User: A phenylalanine sits among the exposed strands of my target site, on a C2 domain-containing protein from Mesangiospermae. How does my 91-residue minibinder meet it?

Target: MSGLLEIMLVDAHGLPESDVVGKMDPYVLIQYKTHKLKSYVAKGQGSNPVWNDKFTLWVDYPEPNGHYDVRFRIFDRDTLSADDLIGETTICVKDIVELGVEKGKAMVEPRKYSVFESKNGELTADRAGDLHVGLTFTTKQ

Starting binder: QTVEIIMIIQASDSKEVSEKTVDAEISGVIAKAILSASGLDPKKPYVLTIAAKFKKTLRQYSVILPKGRKSVRVEVTYDTKTGELKVKVLN

Computed backbone of the complex, before any changes:
């Protein structure tokens, strides 16, 4: 069985500030297995960006290697140097995929997921705001 | 040596956040812990987040808890060699 996972990236709240000058320009890199998807840059929106951006991923069930984790990495766009990793959250989509296979379609309205702060390029156990994400799985085969 | 395991439970509106942390003892390469929380509103869905911090690595993920629960118990298993994190919601 296979299907399409639709990801609705709504917004984030309470992201850590990057510096004392200007507002952050946050964007989200979404990764599932080898697939990487990039959101719009929320230019100048700082700690509370709004994207309202949609993404679609093909997901197999059962996935042969058990890969059901979707990684959301939040970056601050920098025009002069490498973008800084603000934080990360990972969502396990196995249950929504299973339900969608059973019912033909499954939807979880947007929920808030804790973001773990990045310091010096390394994730920490400190929470750094929330990411607001909706999920829909539609079975196709 | 231990693995720091964190459980976060938050309501969909993010106004209710519960956080617990335990240090799980490593046996061989595996660290296990059972964590629980009470006082959940059975009319609300919650997001359950589990993180494991070991040395410089944080592995984490979230799952949706369906409505109907007043409490939750989870079994967390972390493999210190592979970095694999497994979470099982118990009843």

Reply: That is target F116, surrounded by binder I8, T49, A51, L58 and Q60. Nearby, the binder's fifth strand pairs with a target strand through backbone hydrogen bonds from binder S62 to target T90 and C92. All structures and binding effects here are computed, not measured.

User: Does the binder mutant T49Y+Q60I+S62L improve binding?

Reply: No, a large regression is predicted. Originally, binder T49 touches target F116, Q60 hydrogen-bonds to target T90, and S62 rests against target Y113. The mutant cannot be placed reliably, so its contacts cannot identify the substitution responsible.

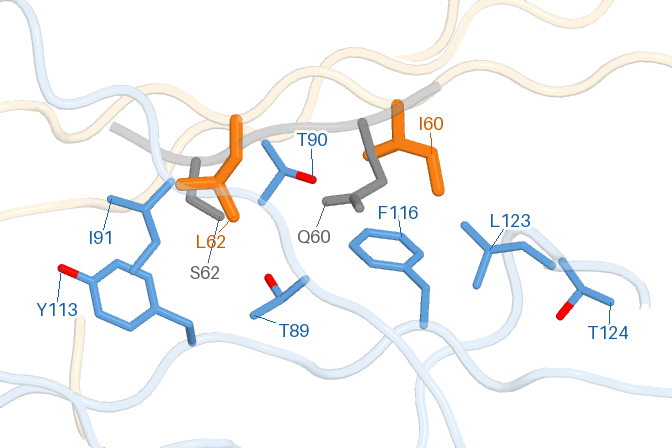
S62L and Q60I near target T90, Y113 and F116, with old side chains gray, new ones orange and target residues blue. These views use one predicted model apiece and draw its polar contacts as dashes; only those that persist from model to model count as bonds in the text.

User: Would E19R+Y61A+S62L tighten or loosen the grip?

Reply: Loosen it greatly, by prediction, leaving no dependable bound arrangement. Alanine removes the ring lying against target T90 and C92, leucine may crowd the paired strands, and arginine may repel target R127, which binder E19 grazes. Any of these could contribute.

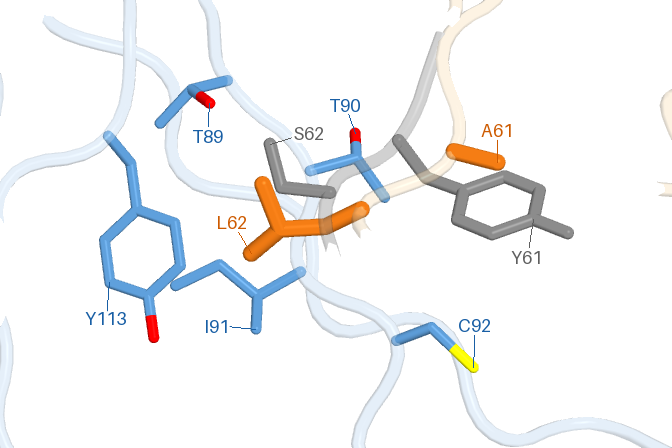
S62L and Y61A overlaid on the earlier pose, beside target T90, C92 and Y113.

User: Would Q60K bind less well than the best design so far?

Reply: Yes, it is expected to bind far less well, and its placement is uncertain. Binder Q60 contacts target T89 and F116 while hydrogen-bonding to T90. Lysine may be costly because it brings a charge into that sheltered spot.

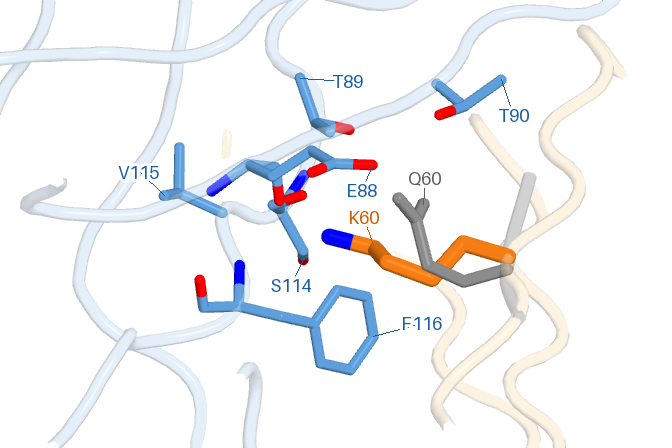
Q60K overlaid on the earlier pose, near target T89, T90 and F116.

User: Quick check on K53R: gain, loss, or wash?

Reply: A predicted loss. Binder K53 hydrogen-bonds to the backbone of target L123, whereas arginine only brushes target A125. Binder Q10 also loses its bond to the target S114 backbone. Keeping the charge is apparently not enough.

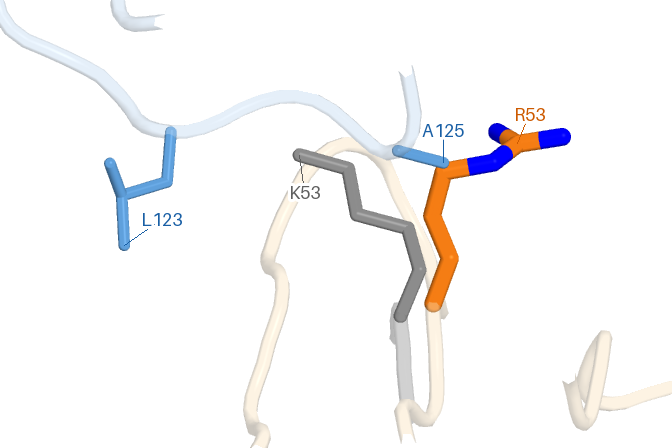
K53R beside target L123 and A125.

User: How does T49V+I64T affect the bound state?

Reply: It is predicted to be destabilised. Valine preserves the contact with target F116, but threonine gives up most of isoleucine's packing against target V108, R111 and Y113. Binder Q10 also loses hydrogen bonds. A polar group may suit position 64 poorly, though neither substitution is isolated.

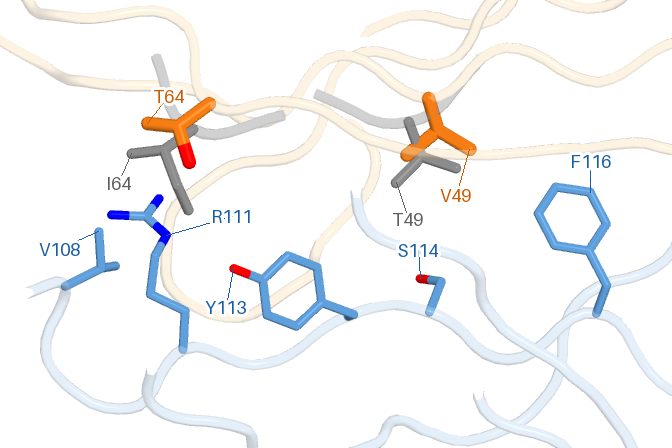
I64T and T49V with target V108, R111, Y113 and F116.

User: Where does I6L stand relative to the best design so far?

Reply: About level in predicted binding, so the starting design stays. Isoleucine rests against target A125, while leucine skims F116, A125 and R127. Binder I8 and Q10 lose some contacts too, which makes the tie hard to explain from contacts alone.

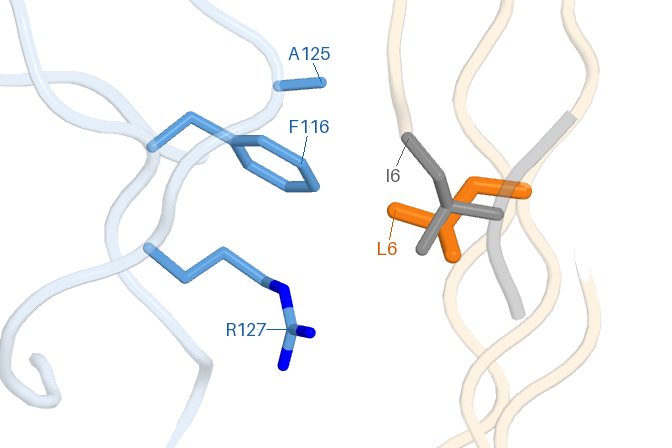
I6L near target F116, A125 and R127.

User: Is S14G+P45D+S62E an improvement?

Reply: No, it is a large computed regression, with no trustworthy complex. The original residues touch target K112, R111 and Y113, respectively. A long, charged glutamate may fit badly where the small serine pairs the strands, but that is an inference.

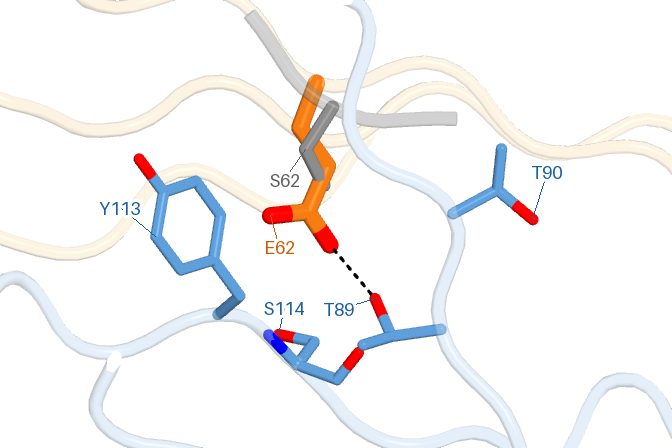
S62E beside target T89, T90 and Y113.

User: Would P45D+L58Y tighten or loosen the hold?

Reply: It is predicted to loosen it sharply. Binder P45 leans on target R111, and L58 nestles between target F116 and the loop from L123 to A125. Tyrosine may be too bulky there, though the mutant's position is too uncertain to show this.

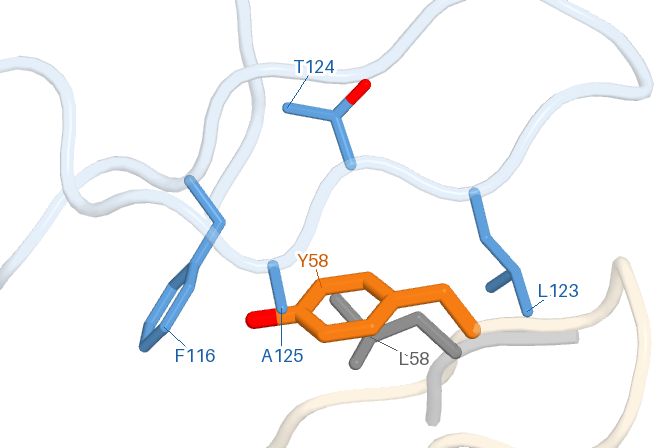
L58Y among target F116, L123, T124 and A125.

User: Would M7L+Q10E+S14G bind less well?

Reply: Yes, less well in the prediction. Binder Q10 hydrogen-bonds to target S114 and D130. Glutamate keeps only the bond to the S114 side chain and sets a negative charge near D130, a plausible penalty. Glycine reduces contact with target K112, while position 7 makes no consistent contact either way.

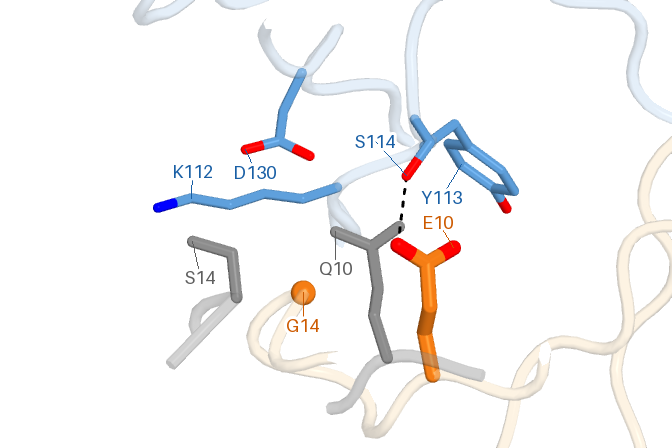
Q10E and S14G near target K112, S114 and D130.

User: Y61W: gain, loss, or wash?

Reply: A large predicted loss. Binder Y61 lies across target T90 and C92, and with tryptophan no convincing complex emerges. The larger ring may not fit beside the paired strands.

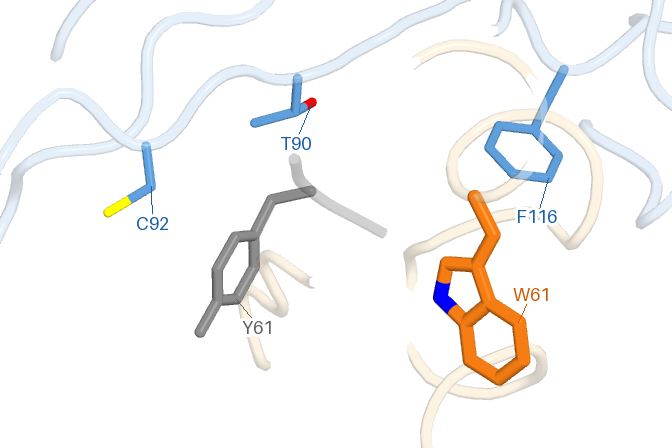
Y61W overlaid on the earlier pose, with target T90, C92 and F116.

User: How would you characterise the impact of Q60I alone on the bound state?

Reply: It is strongly stabilised in the prediction, making this the best design so far. Isoleucine gives up glutamine's hydrogen bonds to target T90 but fits against E88, T89, T90 and F116. Binder K53 gains a salt bridge to target E122, and binder S62 another bond to the target T90 backbone. A nonpolar, strand-favoring side chain seems to suit this spot. The earlier triple mutant containing Q60I presumably suffers from T49Y, S62L or both.

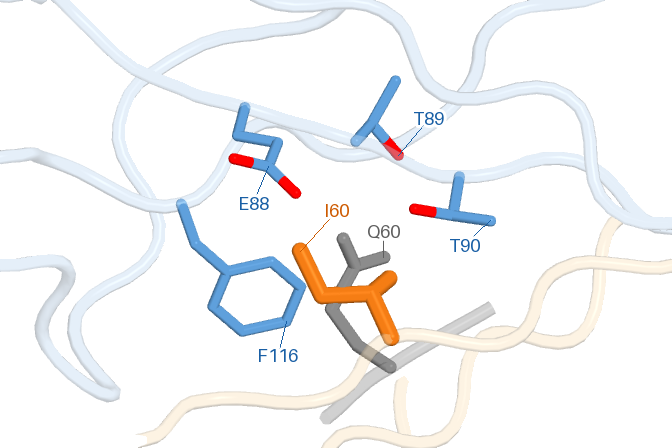
Q60I against target E88, T89, T90 and F116.

User: With Q60I carried forward, where does S14G stand?

Reply: Roughly level in computed binding, and it is not kept. Serine has no lasting contact here, and glycine only grazes target K112 and D130. Binder E16 gains a salt bridge to target R127, perhaps offsetting packing lost by binder I8, S12 and V17.

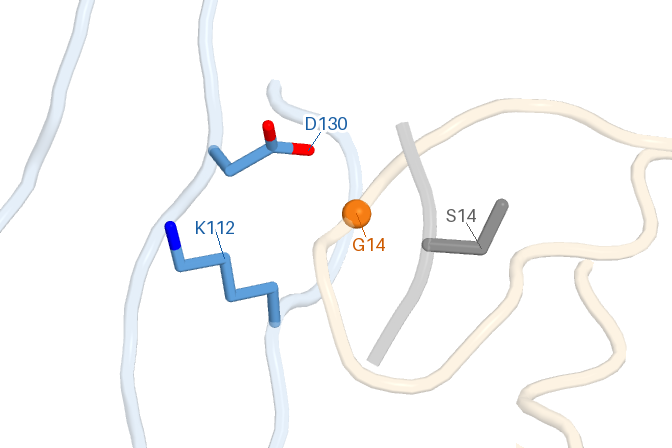
S14G near target K112 and D130, with the old binder overlaid on the new pose.

User: Does S12E+I60L improve binding?

Reply: No, a large regression is expected. Binder position 12 trades contact with target R111 for a like charge near target E109. Leucine still reaches target E88, T89 and F116 but loses T90. Repulsion, altered branching or both could be responsible.

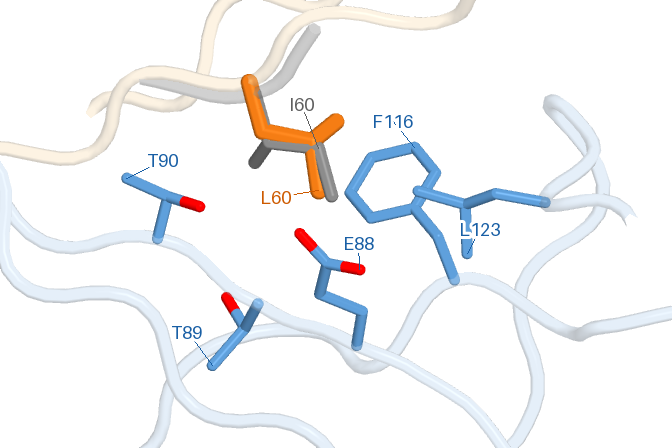
I60L with target E88, T89, T90 and F116.

User: Would I6F+K56R+I60Q tighten or loosen the grip?

Reply: Loosen it considerably, as modelled. Phenylalanine keeps the contact with target A125, and arginine turns a contact with target E122 into a salt bridge. Glutamine restores hydrogen bonds to target T90, while binder I8 loses target S114 and F116. Since Q60I helps so much alone, reversing it is the likeliest cause.

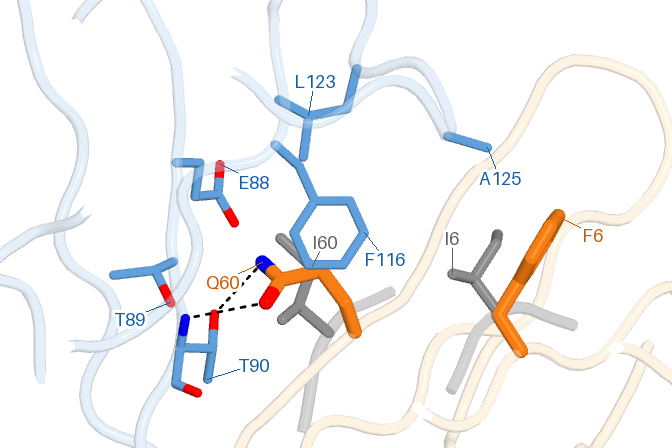
I60Q and I6F near target T90, F116 and A125.

User: Would I6V+P45D bind less well than the best design so far?

Reply: No, it is predicted to bind better, and both substitutions are kept. Aspartate forms a salt bridge with target R111, which proline merely rests against. Valine sits more loosely on target A125 than isoleucine, while binder L58 gains contact there. The charge pair is a plausible but unisolated cause. The earlier losses involving P45D may therefore come from its companions.

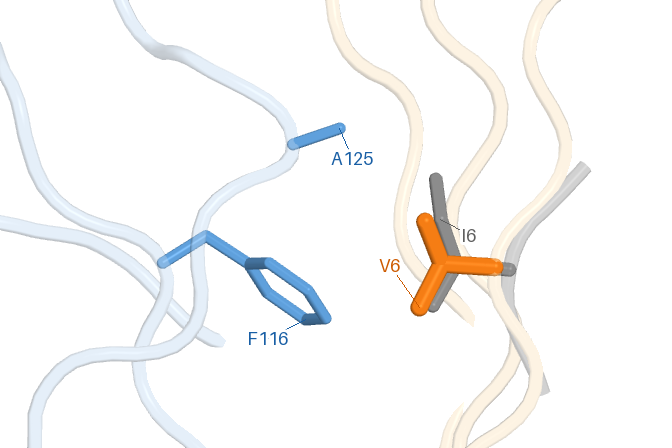
I6V beside target F116 and A125.

User: Quick check on Q10E+E16P+I64P: gain, loss, or wash?

Reply: A predicted wash, so none is kept. Binder Q10 touches target K112 at this stage; glutamate instead bonds to target S114 and pairs with R127, but sits near the negative D130. Binder position 16 gains contact with target R127, while position 64 keeps target V108 and Y113 but loses R111. These effects may cancel.

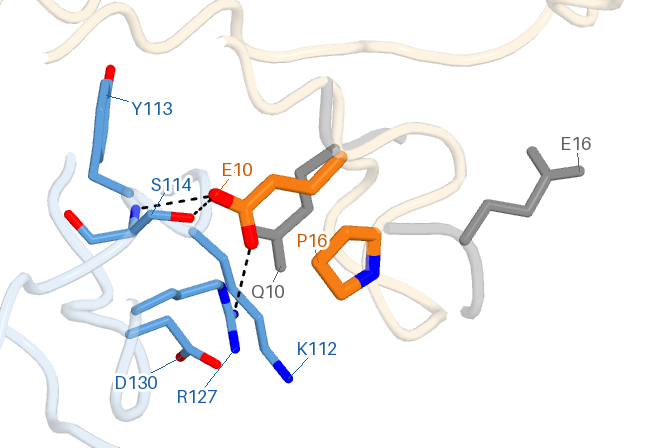
Q10E and E16P near target S114, R127 and D130.

User: What does Q10E+T21E+I60V do to the bound state?

Reply: It is heavily destabilised in the prediction, with no reliable placement. Valine may underfill isoleucine's space by target T90 and F116, and glutamate at binder position 10 may repel target D130. Binder T21 has no regular contact to lose. Their effects cannot be separated.

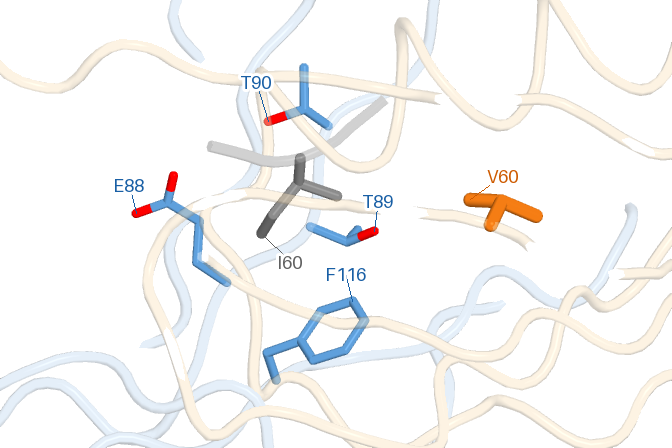
I60V overlaid on the earlier pose, by target E88, T89, T90 and F116.

User: Where does S14G+E16V+K44E stand relative to the best design so far?

Reply: Ahead in predicted binding, and all three are kept. Valine lies against target R127, where binder E16 makes no stable contact, and binder Q10 regains hydrogen bonds to target S114 and D130. Glycine has less contact with target K112 than serine, and position 44 stays clear of the interface. Valine may suit the hydrocarbon part of arginine, but the credit belongs to the set.

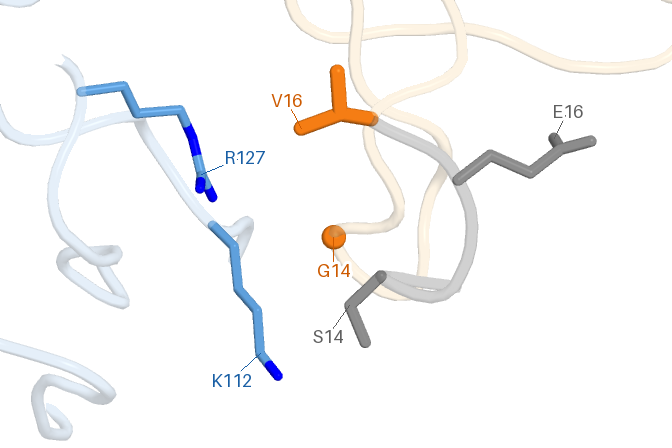
S14G and E16V beside target K112 and R127.

User: Which design is best overall, and what does this target want?

Reply: The best carries I6V+S14G+E16V+K44E+P45D+Q60I and is predicted to bind far better than the start, with a confidently modelled interface.

Final binder: QTVEIVMIIQASDGKVVSEKTVDAEISGVIAKAILSASGLDPKEDYVLTIAAKFKKTLRIYSVILPKGRKSVRVEVTYDTKTGELKVKVLN

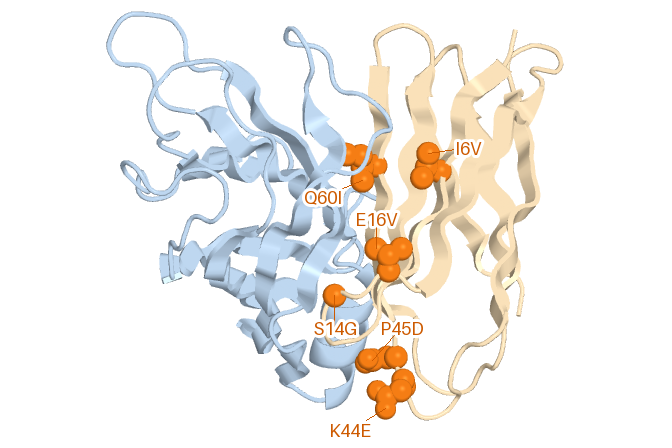
The final complex, with the target pale blue, the binder pale orange and side chains that differ from the start as orange spheres.

The predictions favor a binder strand paired with target T90 and C92, with a small serine at 62 and tyrosine at 61. Around target F116, they favor close packing from binder I8, T49, A51, L58 and I60. Isoleucine at 60 has the clearest support, outperforming a glutamine that makes hydrogen bonds. Binder V47 and I64 extend the nonpolar cover over target Y113 and V108.

At the rim, the favored design matches polar partners: binder K53 with target E122 and the L123 backbone, binder D45 with target R111, and binder Q10 with target S114 and D130. Binder V16 adds packing against target R127.

The predictions argue directly against lysine at 60, tryptophan at 61 and arginine at 53. Larger side chains at 49, 58 or 62, leucine or valine at 60, glutamate at 12 and threonine at 64 also look risky, though they appear only alongside other substitutions.